Biochemist: The target is a nuclear transport factor 2 family protein from Alteromonadales.

Target sequence: MLNRFRSVLFVLCLWPLAFVQAADNSNHEQRVHDYIAAFNARDVDAMMSMVTDDVQWLTVSGTTVVTETNSKAQLRQGMASYFNSCTTCKSSLEHVFSTEGRVSALEVARYETANGPQAQRSVSVYEFSGNLIKRVYYFAAEQ

Starting minibinder: GRSRRFFYLLFRFVMRLNRLLDGDNGFEFDNEYLKVYFDKDNVIVVEPKEKGFEELDDDEIEDLFDFVLEEAEEYKRRR

Structure prediction before any mutation:
Amino acid sequence: MLNRFRSVLFVLCLWPLAFVQAADNSNHEQRVHDYIAAFNARDVDAMMSMVTDDVQWLTVSGTTVVTETNSKAQLRQGMASYFNSCTTCKSSLEHVFSTEGRVSALEVARYETANGPQAQRSVSVYEFSGNLIKRVYYFAAEQ
Amino acid sequence: GRSRRFFYLLFRFVMRLNRLLDGDNGFEFDNEYLKVYFDKDNVIVVEPKEKGFEELDDDEIEDLFDFVLEEAEEYKRRR
């Protein structure tokens, strides 16, 4: 007859060991790598998909910072003109590191000349709004 | 190579030239060092000339690009 209602079963679950994995905070670094890959593919549409509508491209020389472009439309036009004007220009990233909101890199540009291949090195700093590039500081190339 | 900064100087130049011309596609420049024109899609083309341009250093390239920007300013004033 049904009068035995001791229905508390404790199953000791000693599993799982929940390791909180730190999120990979290199998401912005990957965005910069993807942007440079799009540049090397000469894919203006892909590049413009990675930037904000008000993206700024800035040059830095000494104590002077100049806003060279400050819209996606201006950057698109400049990039299209650049690809038409240097058909061999490629870029690669050396010494990449990130902080909150920024990625810093040593960019190595390579191009061909009548006298053989050339390279230049420039420091760049990328700032983000969410996962989109909002601002690029591009330092004057040094020796 | 005489230039150490061509990639940077070219990039800055085309950004400035596009901003200055602001959709005007009638500008053209041609001398012993380079040609500047618009292609069929109205995109600027900067064509260095091997014999002259390849001998320029960074300061000379920057001066050349500044000269072209001054010519483009004069072009805009005449319109």

Structural biologist: Every structure and outcome here is a computational prediction, with no binding measurements behind it.

Biochemist: Could changing the binder's Tyr8 to Trp boost its affinity?

Structural biologist: No, predicted binding stays level. Both rings, on the binder's first helix, lie against target Thr59, Tyr138 and Ala140. Trp adds packing and a hydrogen bond at target Phe139, but the backbone bond to target Gln120 goes, perhaps an even trade. The starting sequence remains the working design.

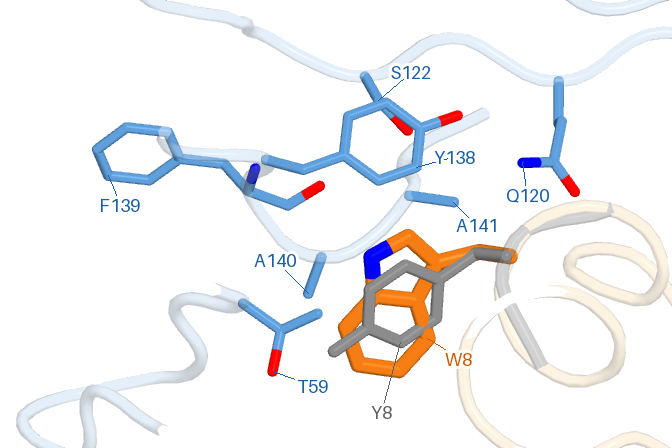
Tyr8 to Trp near target Thr59, Tyr138 and Phe139, with the old side chain gray, the new one orange and target residues blue. Each close-up shows one of several predicted models, with close polar atoms joined by dashes; the text counts only contacts that most of the models share.

Biochemist: True or false: Arg5 to Phe would boost affinity.

Structural biologist: False; modelled affinity holds steady. This loop residue extends its reach from target Ala141 to Glu142 and Gln143. Those end the target chain and may be too mobile to reward a ring.

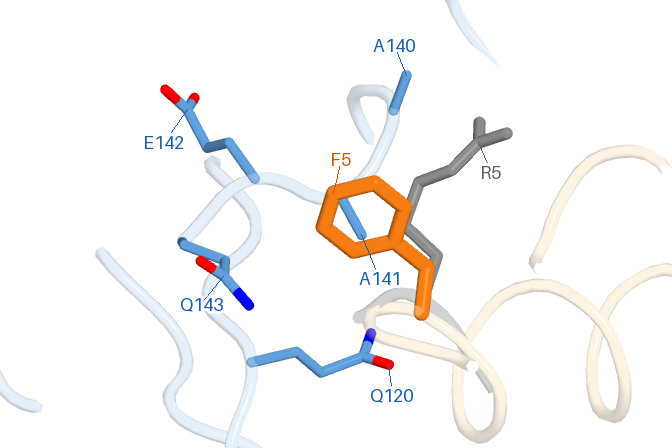
Arg5 to Phe beside target Ala141, Glu142 and Gln143.

Biochemist: Would you expect Arg5 to Tyr to destabilise the complex?

Structural biologist: No, computed stability is about the same. Tyr covers the same target residues as Phe, and its hydroxyl finds no hydrogen bond there. Neither aromatic substitution is kept.

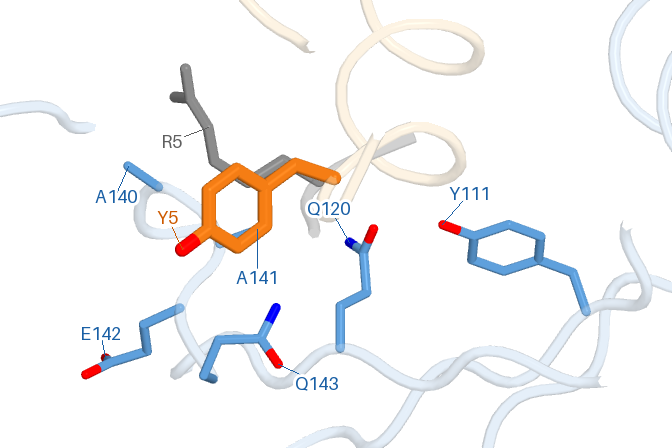
Arg5 to Tyr beside target Ala141, Glu142 and Gln143.

Biochemist: Could Arg12 to Asn strengthen binding?

Structural biologist: No, it is predicted to weaken it. From the first helix, Arg12 touches target Thr59 and Glu68, while the shorter Asn reaches only Thr59. Length probably matters, and perhaps positive charge near that glutamate, so Arg stays.

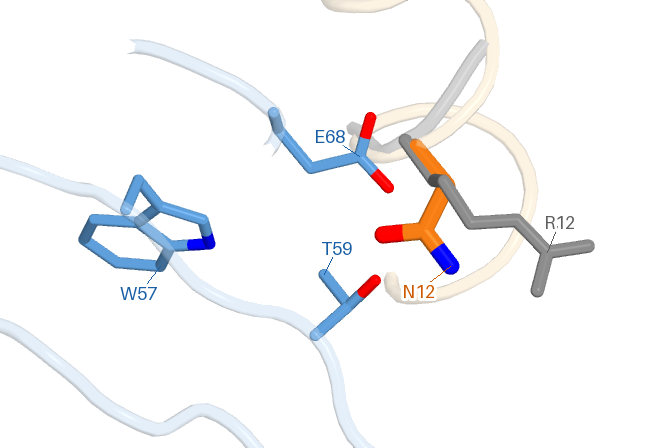
Arg12 to Asn near target Thr59 and Glu68.

Biochemist: True or false: combining Phe11 to Tyr, Val45 to Pro and Val46 to Leu would raise affinity.

Structural biologist: False; predicted affinity falls sharply. Tyr11 keeps Phe's target neighbours, Trp57, Met79 and Tyr82, but brings a hydroxyl into greasy surroundings. Pro45 only grazes target Asn84, where Val rested, and may distort the binder's second strand. Leu46 preserves the backbone bond to target Ser85. No single substitution can be blamed, and all are dropped.

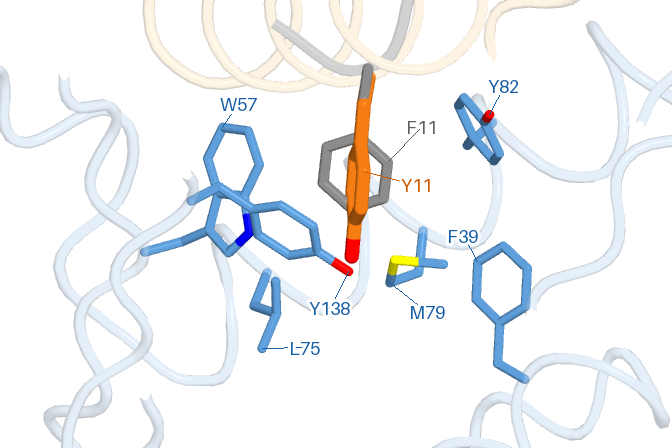
Phe11 to Tyr among target Trp57, Met79 and Tyr82.

Biochemist: Would Met15 to Phe destabilise the complex?

Structural biologist: No, stability is expected to stay similar. Met15, on the first helix, meets target Thr69 and Gly78, and Phe adds Trp57, Leu75 and Met79. The ring suits that hydrophobic patch, but touching more of it brings no advantage, so Met remains.

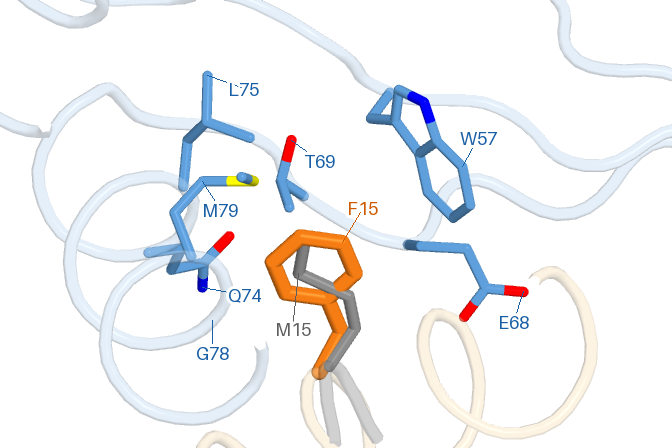
Met15 to Phe near target Trp57, Leu75 and Met79.

Biochemist: Could Val46 to Gln boost binding?

Structural biologist: No, the prediction is far weaker binding. Val46 sits against target Ser85 and bonds to it through the backbone, whereas Gln holds no lasting contact. Valine favors strands, so it may keep this segment in position. It stays.

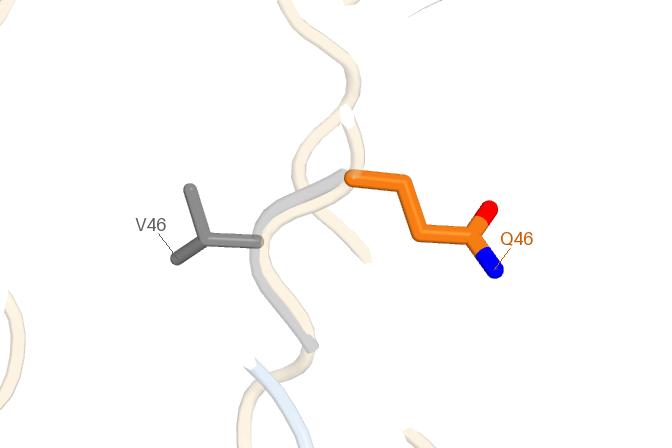
Val46 to Gln, with the old binder laid onto the new pose and no target residue near enough to draw.

Biochemist: True or false: Tyr8 to Phe, Leu64 to Ile and Phe65 to Ile together would boost affinity.

Structural biologist: False; computed affinity barely moves. Phe8 keeps Tyr's packing and adds target Phe139, though the backbone bond to target Gln120 disappears. The hydroxyl seems dispensable. Binder positions 64 and 65, in the third helix, are off the interface before and after. The working design is unchanged.

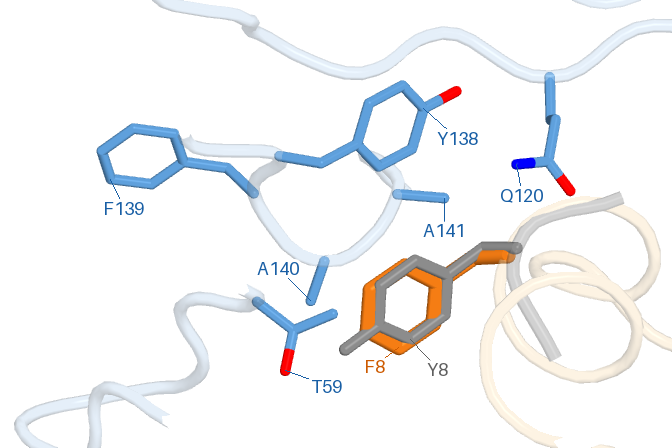
Tyr8 to Phe near target Thr59, Tyr138 and Phe139.

Biochemist: Would you expect Met15 to Glu to destabilise the complex?

Structural biologist: Yes, the predicted loss is large, and the substitution is discarded. No reliable pose emerges, so the new contacts are unknown. A carboxylate would plausibly be costly in the hydrophobic patch that accepts Met or Phe, especially near target Glu68.

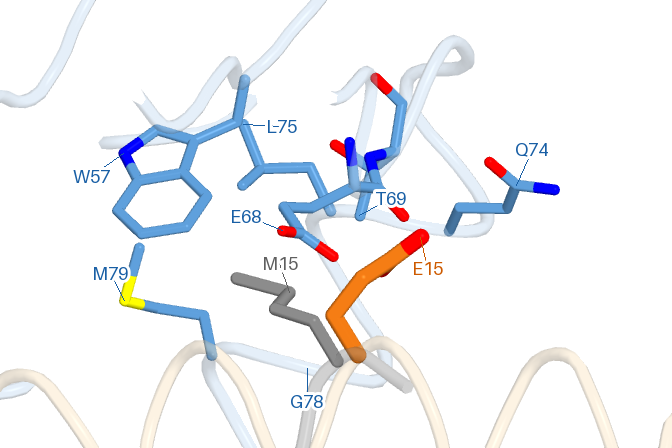
Met15 to Glu, laid onto the earlier design's pose, near target Trp57, Glu68 and Leu75.

Biochemist: Could Met15 to Phe with Asp39 to Ser and Glu54 to Val improve binding?

Structural biologist: No, modelled binding stays level. Phe15 again reaches target Leu75 and Met79. Ser39, on the first strand, loses Asp's hydrogen bond to target Asn84. Val54, on the second helix, keeps target Ala114 and trades Thr113 for Asn115. These effects may be small or may cancel, and nothing carries forward.

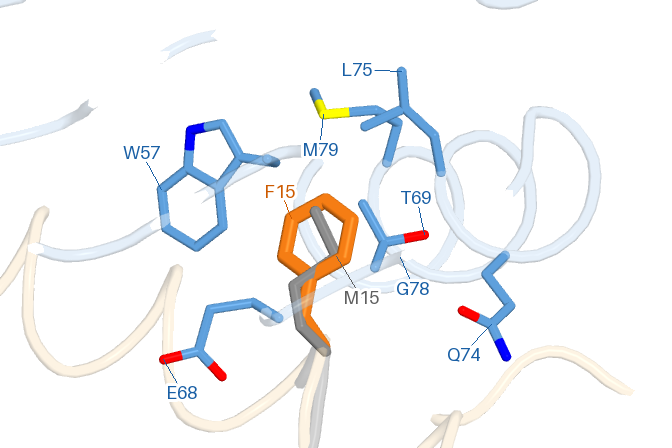
Met15 to Phe near target Thr69, Leu75 and Met79.

Biochemist: True or false: Tyr8 to Lys would raise affinity.

Structural biologist: False; predicted affinity drops steeply. Lys still touches target Thr59 and Tyr138 and bonds to the backbone of Phe139, but loses Ala140 and the Gln120 bond. Since Trp and Phe are tolerated, this site probably wants a broad ring rather than a flexible, charged chain. Tyr stays.

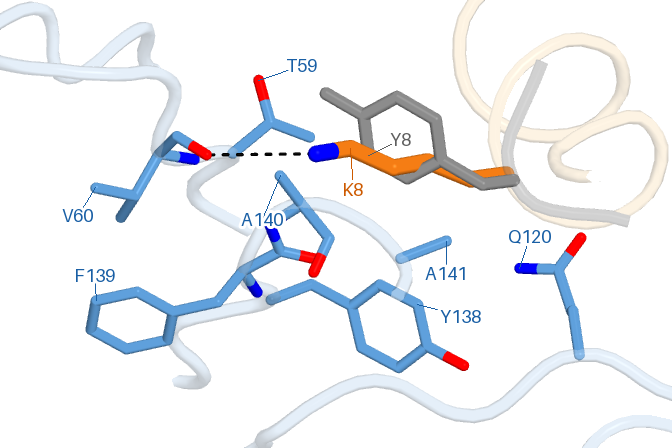
Tyr8 to Lys near target Thr59, Tyr138 and Phe139.

Biochemist: Would Leu10 to Phe destabilise the complex?

Structural biologist: No, computed stability hardly changes. Either side chain reaches from the first helix to target Tyr82 and Ser85. Leu apparently covers that surface well enough, and is retained.

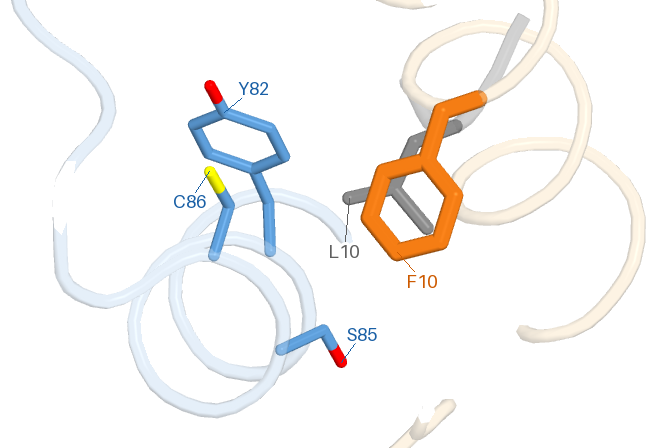
Leu10 to Phe beside target Tyr82 and Ser85.

Biochemist: Could Arg19 to Lys boost binding?

Structural biologist: No, binding is expected to stay level. Late in the first helix, Lys keeps Arg's hydrogen bonds to the backbone of target Thr67 and Glu68, though not its packing on Glu68. Either long, positive donor seems to serve, and Arg remains.

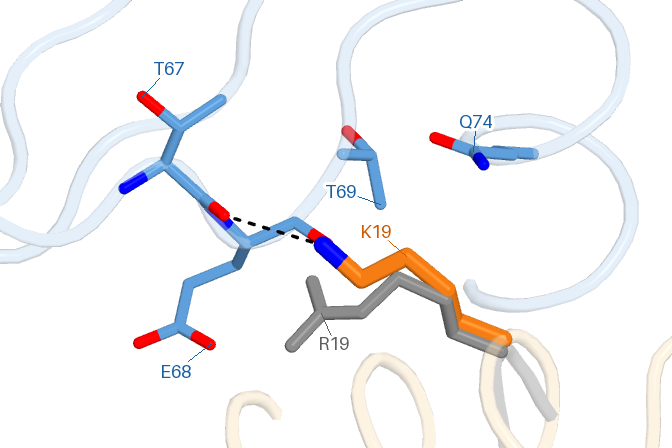
Arg19 to Lys beside target Thr67 and Glu68.

Biochemist: True or false: Phe7 to Met, Met15 to Glu and Ile44 to Pro together would boost affinity.

Structural biologist: False; modelled affinity falls a long way, and the binder shifts. Phe7 nestles among target Phe39, Tyr82, Cys89, Ala109, Tyr111 and Gln120, whereas Met7 lies against Trp57, Met79 and Tyr82. Glu15 moves to target Gln74, and Pro44 exchanges packing on target Ser81 for a backbone bond. Glu15 is very damaging alone and could explain this, so the others can't be judged. All are discarded.

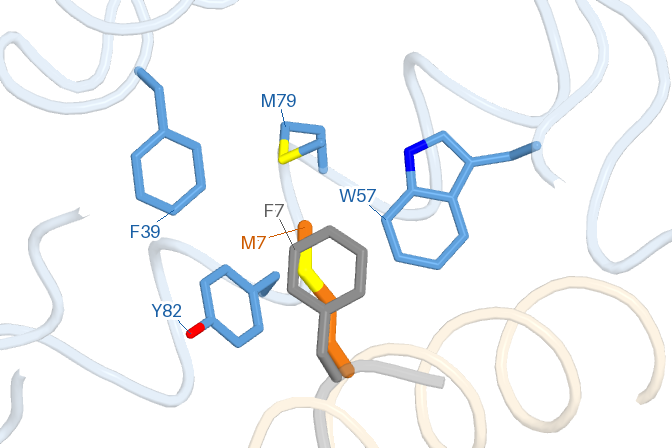
Phe7 to Met near target Trp57, Met79 and Tyr82, with the old binder laid onto the new pose.

Biochemist: Would you expect Arg5 to Lys, Tyr8 to Trp and Ile44 to Leu together to destabilise the complex?

Structural biologist: No, the complex is predicted to be more stable, and this becomes the working design. Lys5 touches target Ala141, as Arg does. Trp8 adds packing on target Phe139 and bonds to the backbone there and at Tyr138, giving up the Gln120 bond. Leu44, on the second strand, replaces packing on target Ser81 with a backbone bond. Trp8 alone makes little difference, so the credit belongs to the set.

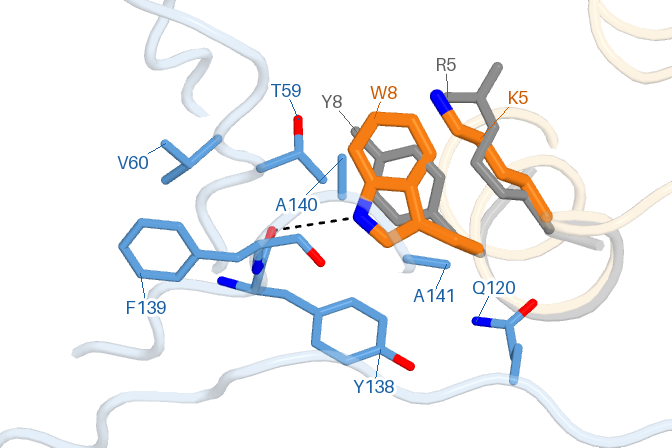
Tyr8 to Trp and Arg5 to Lys near target Tyr138, Phe139 and Ala141.

Biochemist: Could Leu44 to Arg boost binding from there?

Structural biologist: No, predicted binding stays level. Both bond to target Ser81 through their backbone, which may be why such different side chains fare alike. Leu is kept.

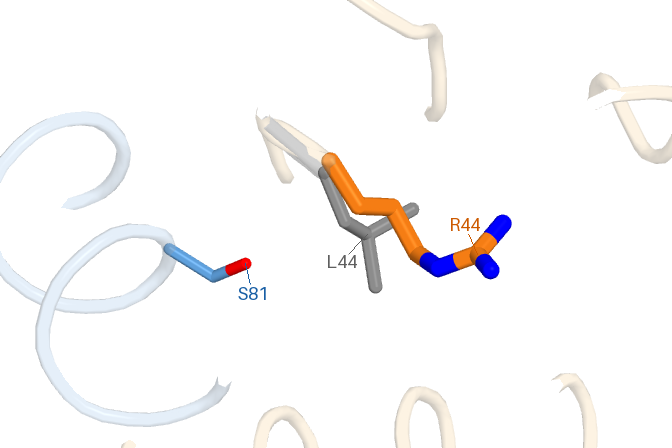
Leu44 to Arg beside target Ser81.

Biochemist: True or false: reverting Trp8 to Tyr would raise affinity.

Structural biologist: False; computed affinity is much the same. Tyr covers the same target residues, losing the bonds to Tyr138 and Phe139 but recovering the one to Gln120. Trp stays, though the earlier gain doesn't appear to require it.

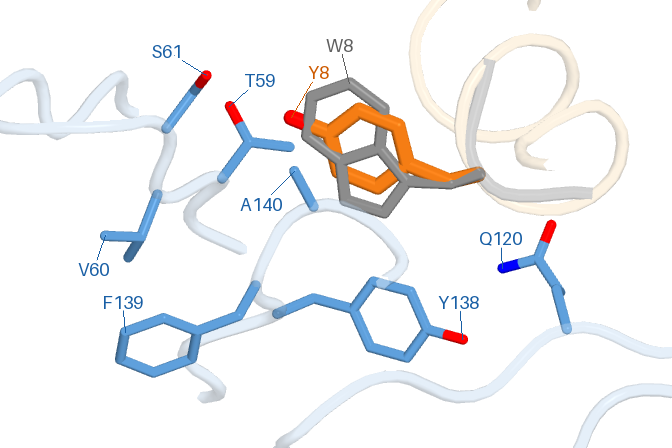
Trp8 to Tyr near target Gln120, Tyr138 and Phe139.

Biochemist: Would Phe7 to Pro destabilise the complex?

Structural biologist: No, predicted stability rises, and the substitution is kept. Pro still meets target Ala109, Tyr111 and Gln120, but gives up Phe39, Tyr82, Cys89 and Tyr138, along with Phe7's backbone bonds. The contacts don't explain the gain. Proline often suits a helix's first turn, so it may steady the start of this one.

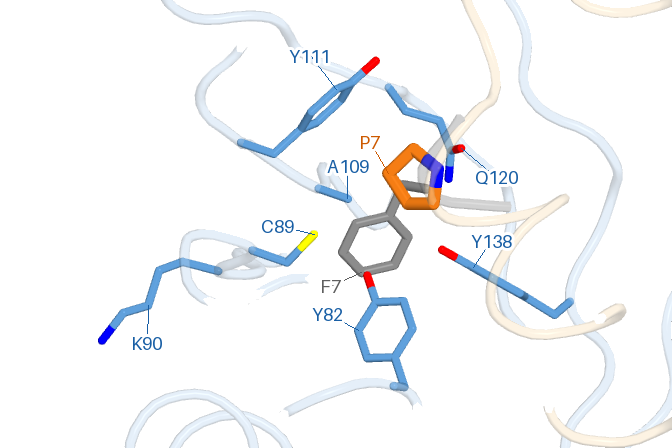
Phe7 to Pro near target Ala109, Tyr111 and Gln120.

Biochemist: Which design comes out best overall?

Structural biologist: The one from that step, which has a confidently modelled interface and carries Arg5 to Lys, Phe7 to Pro, Tyr8 to Trp and Ile44 to Leu.

Final sequence: GRSRKFPWLLFRFVMRLNRLLDGDNGFEFDNEYLKVYFDKDNVLVVEPKEKGFEELDDDEIEDLFDFVLEEAEEYKRRR

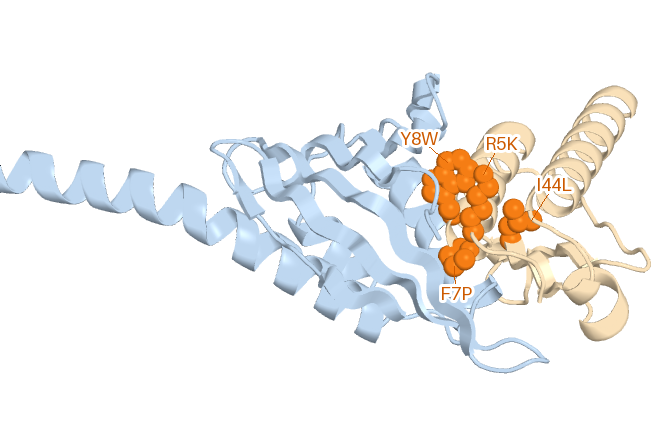
The whole final complex, with the target pale blue, the binder pale orange and side chains that differ from the start as orange spheres.

Biochemist: So what does this target want from a binder?

Structural biologist: The predictions favor a helix with a largely hydrophobic face. That means Pro at binder position 7 near target Tyr111, an aromatic ring at 8 against target Tyr138, and Leu or Phe at 10. Phe11 and Met or Phe at 15 cover the patch around target Trp57. Long, positive side chains suit the area around target Glu68: Arg12, Arg or Lys at 19, and Arg16, whose salt bridge is never tested by substitution.

Alongside, the binder's second strand makes backbone bonds to target Ser81 and Ser85, with latitude at position 44 and Val favored at 46. The predictions argue against Lys at 8, Asn at 12, Glu at 15 and Gln at 46, and bulkier rings at 5, 10 or 15 bring no computed gain.